Side-chain substitutions in a minibinder against a bacterial toxin

The target is a bacterial toxin, or possibly one domain of it, with the sequence: MDYVLSRKAEEDVVGIFLEGIQNFGVIQAEEYHSKLNACFEFLAENPMAAAERKEFSPAVRIHPVGVHLVIYRVELPERIFIIRVRHSREDWLDS

The starting binder has the sequence: SSEIAARFLKKLSKILGVDLNADDLEDLADFIEKNNPKVSKADIKSEDDMVKFLFNNKDLVVDFHREFLRRIYGIQ

Modelled complex:
């Protein structure tokens, strides 16, 4: 199964990388970026790894990676759709 | 300067998953400047300036990236 990032999720990932360069340097930023990509591939191979959170409308799945949460849905039969990648301490429900 | 552009180009190519050249980075800076009247690429004097320039306009970085993929690879 494949994965696709939403436009906002792409913005999230670009922002995380650029902040990582500023705060920790390029080596650390590249390592964290690789960790995010590995997580997206893991979720594509294990789309049910996170339980569906039906209290949201529409329902989403939430999986942690580092200090971030990957918010996604399963688009059967072919892919997962990465909606957002938000810092775990942020109020991402206000979007 | 082309030195700032060359160093940053490798990093940006890595996060976008495409091979960007110096003309592509200049095109990106031009695209951002055209679509955000509050910024000027003339203010970019260091790698840190380039990082801040792109971070403050990451929506436009994504727009550019998606247009680049469409043009080069026919995606969408």
């Amino acid at each position: 199964m494949d994965y696709v990032l939403s436009r906002k999720a792409e913005e999230d990932v670009v922002g995380i990388f650029l902040e990582g360069i500023q705060n920790f340097g390029v080596i650390q930023a590249e390592e964290y970026h690789s960790k995010l990509n590995a997580c997206f591939e893991f979720l594509a191979e294990n789309p049910m790894a996170a339980a569906e959170r039906k209290e949201f409308s529409p329902a989403v799945r939430i999986h942690p990676v580092g200090v971030h949460l990957v918010i996604y849905r399963v688009e059967l039969p072919e892919r997962i759709f990465i909606i957002r990648v938000r810092h775990s301490r942020e109020d991402w429900l206000d979007s | 300067s082309s030195e700032i552009a060359a160093r940053f180009l490798k990093k940006l190519s890595k996060i976008l998953g495409v091979d960007l050249n110096a003309d592509d980075l200049e095109d990106l800076a031009d695209f951002i400047e055209k679509n955000n009247p509050k910024v000027s690429k003339a203010d970019i004097k260091s790698e840190d300036d380039m990082v801040k320039f792109l971070f403050n306009n990451k929506d436009l970085v994504v727009d550019f990236h998606r247009e680049f993929l469409r043009r080069i690879y026919g995606i969408q």

All structures and changes in binding described here come from a structure prediction model, not from laboratory measurements.

The first design has histidine in place of binder Ile15, a helix 1 residue that rests against target Phe17 and His33. It scores below the starting binder, which remains the reference, the best design so far. The model cannot place the variant reliably, perhaps because a polar ring suits this aromatic patch less well than an aliphatic side chain.

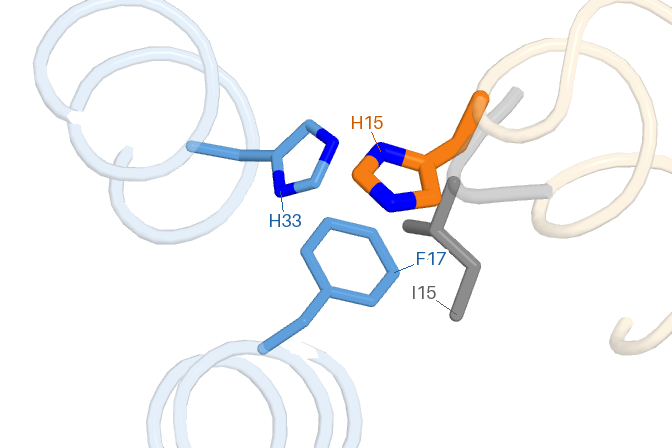
Histidine (orange) in place of binder Ile15 (gray), overlaid on the reference pose, with target Phe17 and His33 (blue). Dashes in these pictures mark polar contacts in a single prediction; a bond that most other predictions lack is treated as absent in the text.

In helix 3, arginine is tried in place of binder Leu54, which only grazes target Leu18. The substitution is predicted to be harmful. No dependable binding arrangement emerges, and a long, charged side chain may fit poorly beside the target leucine.

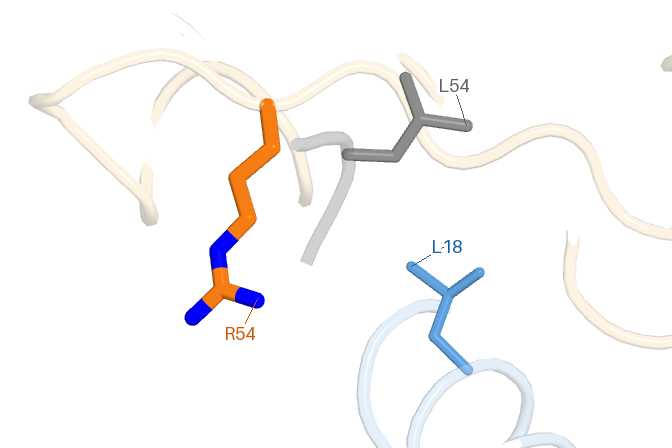
Arginine in place of binder Leu54, overlaid on the reference pose, with target Leu18.

The next design carries tyrosine in place of binder Val62, which lies in helix 3 against target Glu10 and Glu11. The calculation disfavors it and leaves its position on the target uncertain. The ring probably needs more room than this site offers.

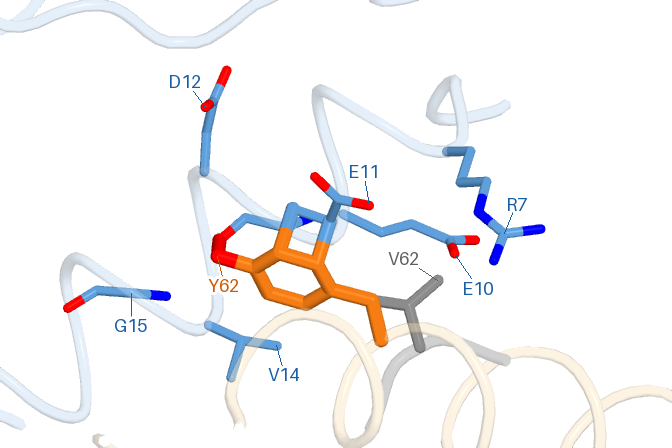
Tyrosine in place of binder Val62, with target Arg7, Glu10, Glu11 and their neighbors.

Valine in place of binder Ile15 shortens the side chain facing target Phe17 and His33 by one carbon. The modelled interface improves, and this design becomes the reference. Valine keeps both partners, while binder Val62 gains contact with target Arg7 and binder Arg66 adds a hydrogen bond to the backbone of target Ser6. A smaller nonpolar residue may let the whole binder settle more closely.

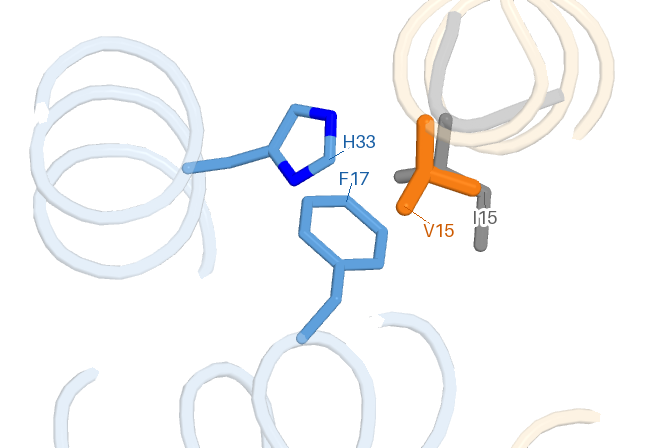
Valine in place of binder Ile15, with target Phe17 and His33.

With Val15 carried forward, glutamine is put in place of binder Arg66 in helix 3. This arginine hydrogen-bonds to the backbone of target Leu5 and Ser6, forms a salt bridge with target Glu10, and lies against target Arg7 despite their like charges. By the model, the design is less likely to bind. Its placement is unresolved, but the loss of positive charge near target Glu10 is a plausible cause.

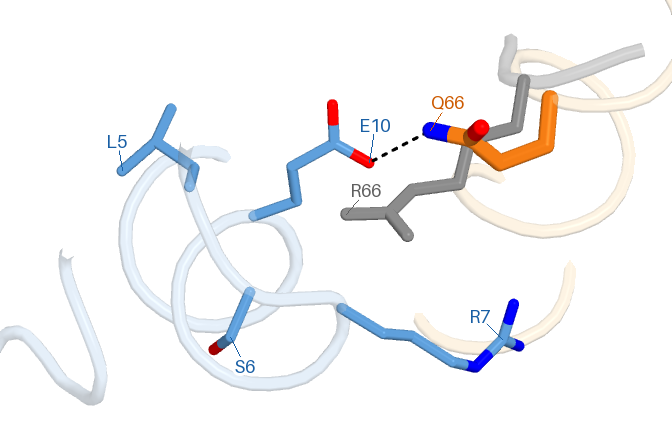
Glutamine in place of binder Arg66, with target Leu5, Ser6, Arg7 and Glu10.

Another design has glycine in place of binder Asp63, the helix 3 residue that forms a salt bridge with target Arg7. It scores far below the reference, with no reliably modelled complex. Glycine cannot pair with the arginine, and its flexibility may also weaken the helix.

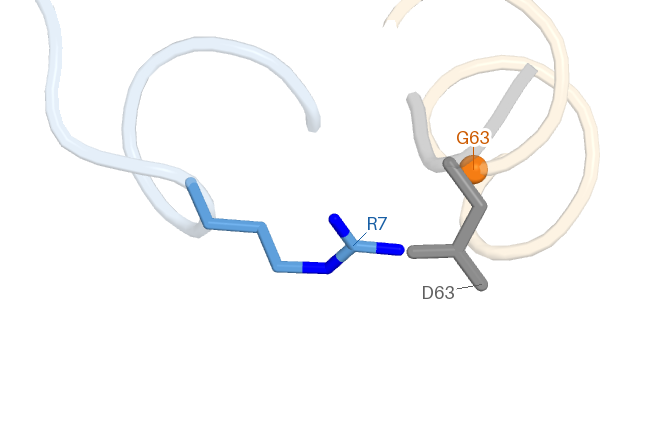
Glycine in place of binder Asp63, with target Arg7.

Methionine is then tried in place of binder Leu54, which makes only light contact with target Leu18. The calculation strongly disfavors the substitution and yields no trustworthy arrangement. So slight a contact does not explain so large an effect. Since arginine also fares poorly here, the branched shape of leucine may matter, possibly for the binder's own packing.

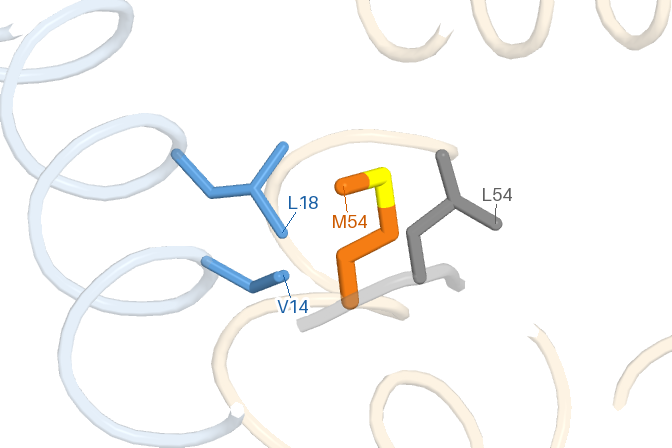
Methionine in place of binder Leu54, overlaid on the reference pose, with target Val14 and Leu18.

Histidine in place of binder Asp63 again changes the salt-bridge partner of target Arg7. The modelled interface deteriorates. Histidine merely brushes the arginine, and the salt bridge is gone. Together with the glycine result, this suggests that the position needs its negative charge.

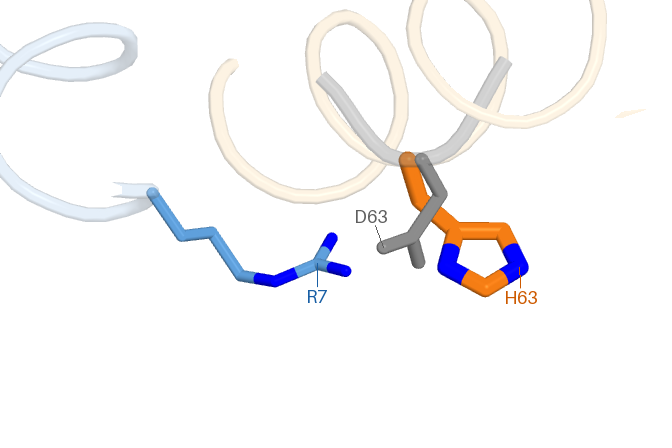
Histidine in place of binder Asp63, with target Arg7.

Two helix 3 substitutions come together: tyrosine in place of binder Lys52, which skims target Gln22, and aspartate in place of binder His65, which hydrogen-bonds to target Glu10. The pair is predicted to be very harmful, and the model finds no convincing placement. Repulsion between the aspartate and target Glu10 is a reasonable guess, although neither substitution is tested alone.

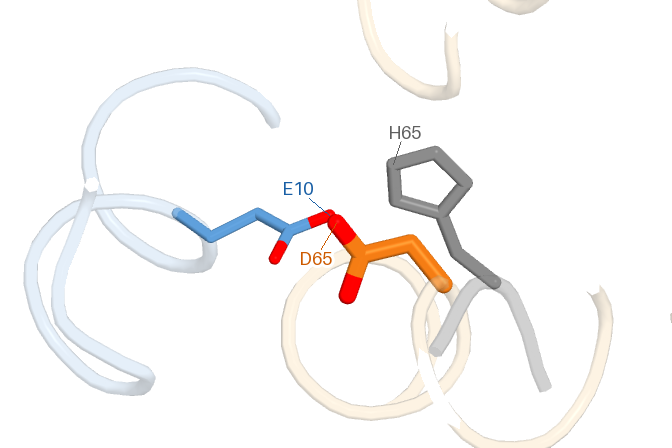
Aspartate in place of binder His65, overlaid on the reference pose, with target Glu10.

The following design combines lysine in place of binder His65 with isoleucine in place of binder Arg66. Both original residues engage target Glu10, and the arginine also contacts target Leu5, Ser6 and Arg7. The combination is predicted to be harmless but no better, so the reference stands. Binder Lys65 now makes the salt bridge to target Glu10, while binder Ile66 lies against target Arg7 without the backbone hydrogen bonds. Binder Val51 also gains contact with target Ile21. The positive charge can apparently move to the neighboring position, a compensation that the glutamine design lacks.

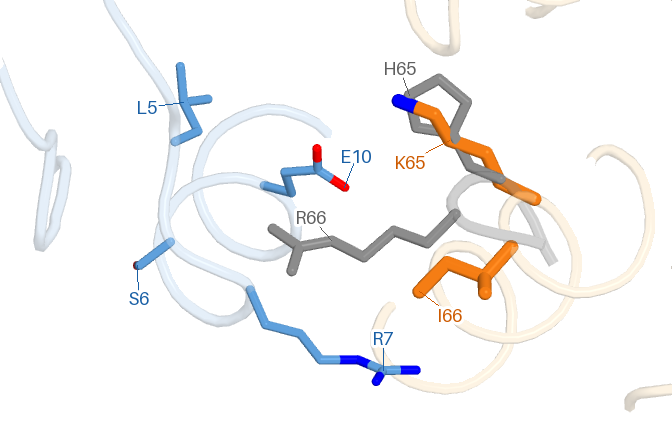
Lysine and isoleucine in place of binder His65 and Arg66, with target Leu5, Ser6, Arg7 and Glu10.

Leucine is put in place of binder Val62, which in the reference sits among target Arg7, Glu10 and Glu11. This design is much less likely to bind, by the model, and its bound position is uncertain. Leucine and tyrosine are both larger than valine, so limited space could account for both results.

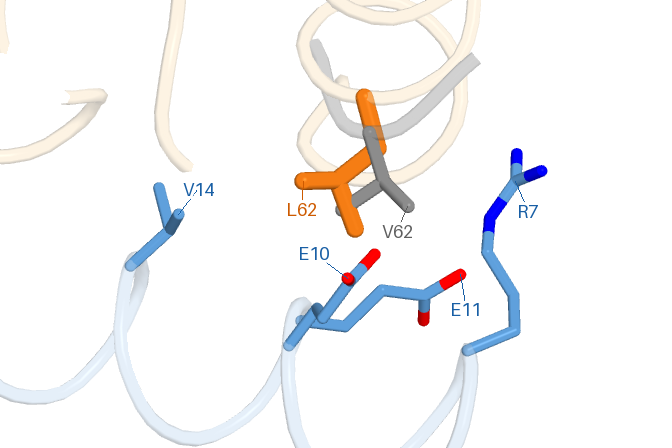
Leucine in place of binder Val62, with target Arg7, Glu10, Glu11 and Val14.

In helix 1, aspartate goes in place of binder Phe8, which here leans on target Ile21. The design scores far below the reference, and its contacts cannot be assigned with confidence. A carboxylate is probably costly in this nonpolar setting, and removing the ring may disturb the binder's core.

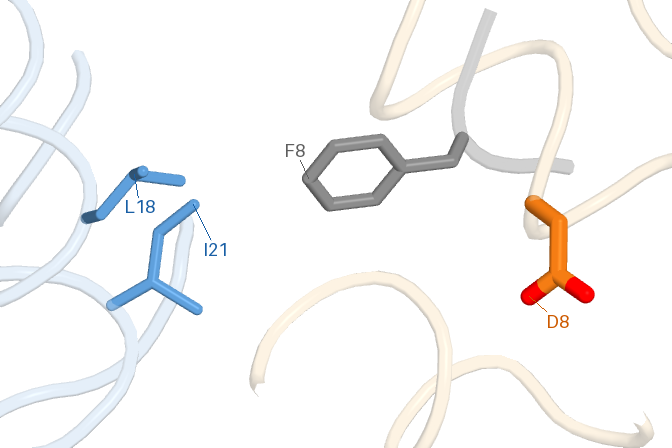
Aspartate in place of binder Phe8, with target Leu18 and Ile21.

One helical turn along, leucine is tried in place of binder Lys11, which lies across target Phe17 and Val26. The calculation favors this design, making it the new reference. Leucine retains those contacts and also reaches target Glu30, although binder Val62 loses its contact with target Arg7. The hydrophobic surface of target Phe17 and Val26 likely suits a wholly nonpolar side chain better than one with a charged tip.

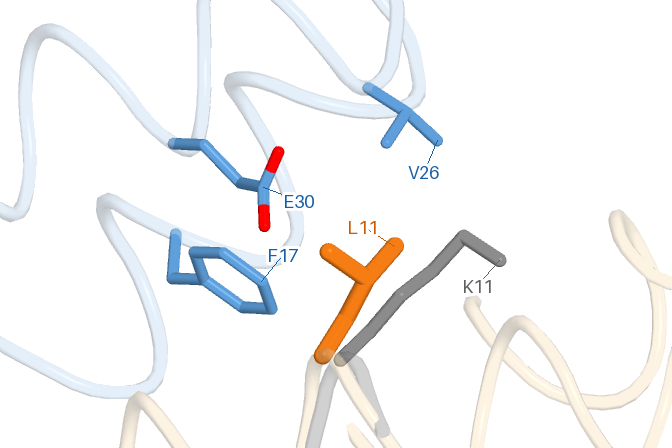
Leucine in place of binder Lys11, with target Phe17, Val26 and Glu30.

The next design puts tryptophan in place of the binder's new Leu11, which touches target Phe17, Val26 and Glu30. It scores about level with the reference, and leucine is kept. Tryptophan covers target Phe17 and Val26 and trades target Glu30 for Ile21. The site seems to accept a larger hydrophobic group without rewarding the extra bulk.

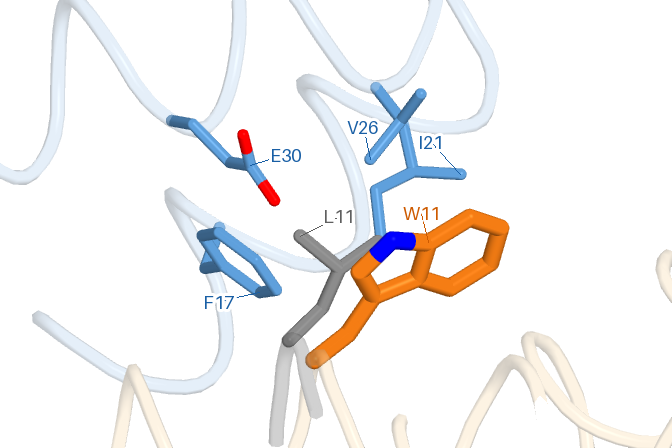
Tryptophan in place of binder Leu11, with target Phe17, Ile21, Val26 and Glu30.

Asparagine is introduced in place of binder Val15, which now nestles against target Val14, Phe17 and His33. The substitution is predicted to be very harmful, and no well-defined complex results. Because asparagine is close to valine in size, polarity is the likelier cause, in agreement with the histidine result at this position.

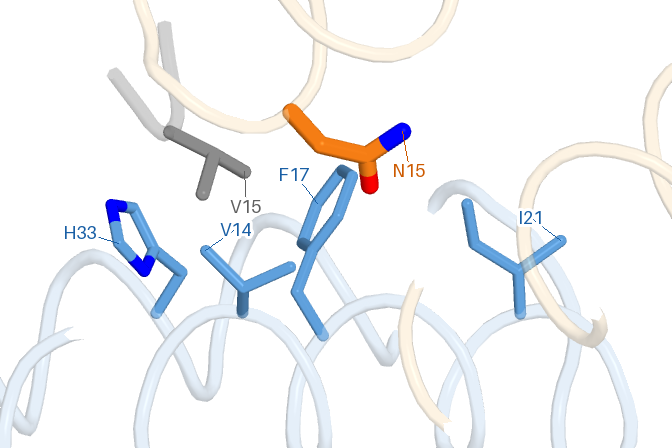
Asparagine in place of binder Val15, overlaid on the reference pose, with target Val14, Phe17, Ile21 and His33.

Another design has arginine in place of binder Phe8, whose contact with target Leu18 and Ile21 is only glancing in the current reference. The modelled interface deteriorates sharply. Arginine makes similarly faint contact with target Ile21 and Val26, so the contacts do not account for the drop. With either charge disfavored here, the phenylalanine may serve mainly as hydrophobic support for helix 1.

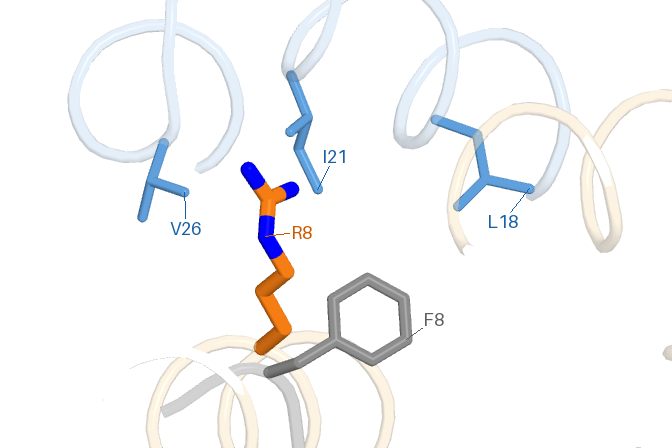
Arginine in place of binder Phe8, with target Leu18, Ile21 and Val26.

Lysine is then put in place of the binder's own Arg7, a helix 1 residue that just reaches target Val26. The calculation is indifferent to the exchange, which is not carried forward. Lysine makes no persistent contact with the target, suggesting that this position contributes little to the interface.

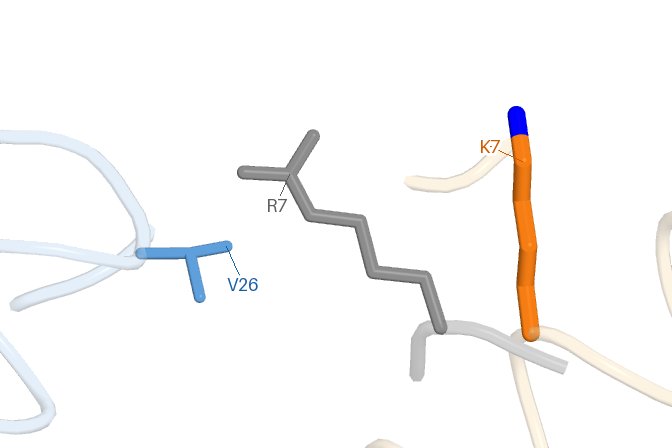
Lysine in place of binder Arg7, with target Val26.

A further design pairs alanine in place of binder Leu9, in helix 1, with glutamate in place of binder Asp19, in a loop. Neither original residue touches the target consistently. The design scores far above the reference and replaces it. The new residues also lack lasting target contacts, but binder Lys14 gains a salt bridge with target Glu30. The effect is presumably indirect, perhaps a shift in how helix 1 sits, and it cannot be assigned to either substitution alone.

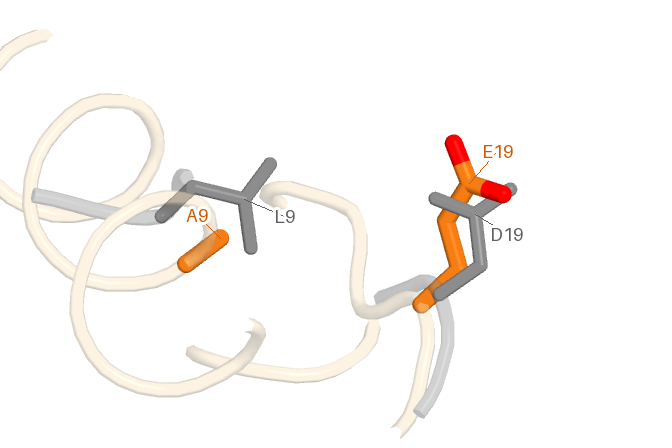
Alanine and glutamate in place of binder Leu9 and Asp19, with no target residue near enough to be shown.

On this background, phenylalanine goes in place of binder His65, a hydrogen-bond partner of target Glu10. The model rates the design less likely to bind, and histidine is retained. Phenylalanine scarcely meets the glutamate and its ring has no donor group, so the lost hydrogen bond is the probable cause.

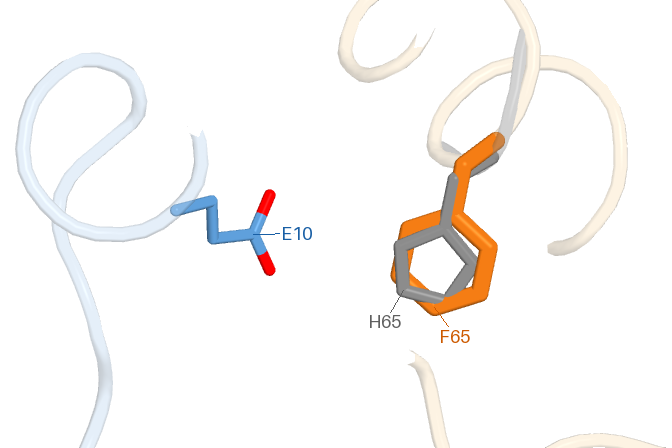
Phenylalanine in place of binder His65, with target Glu10.

The best design overall has alanine in place of Leu9, leucine in place of Lys11, valine in place of Ile15 and glutamate in place of Asp19. It scores far above the starting binder, and its interface is predicted with confidence. Its sequence is: SSEIAARFAKLLSKVLGVELNADDLEDLADFIEKNNPKVSKADIKSEDDMVKFLFNNKDLVVDFHREFLRRIYGIQ

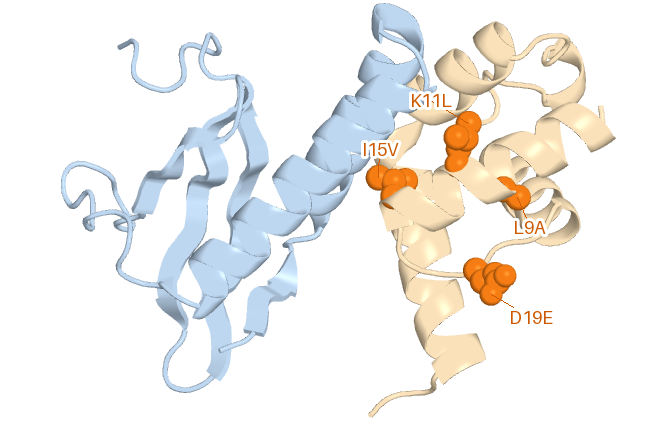
The final complex, with the target in pale blue, the binder in pale orange and the side chains that differ from the start as orange spheres.

The predictions favor a binder that meets the hydrophobic surface around target Phe17 with nonpolar side chains on helix 1. Binder position 15, against target Phe17 and His33, does best with a compact valine, whereas position 11, against target Phe17 and Val26, accepts leucine or tryptophan. Beside them, binder Lys14 pairs with target Glu30. Binder Val51, Phe55 and Lys58 cover the target helix between Glu11 and Gln22, although neither they nor Lys14 are varied.

Around target Arg7 and Glu10, the predictions favor complementary polar groups on helix 3. These are aspartate at binder position 63, a hydrogen-bond donor at 65, and a positive charge supplied by Arg66 or, alongside Ile66, by Lys65. They also favor keeping binder Phe8 and Leu54, and including the Ala9 and Glu19 pair, which has no steady contact with the target. The changes to avoid in the binder, by the model, are polar residues at position 15, charge at 8, arginine or methionine at 54, side chains larger than valine at 62, and loss of the partners of target Arg7 and Glu10.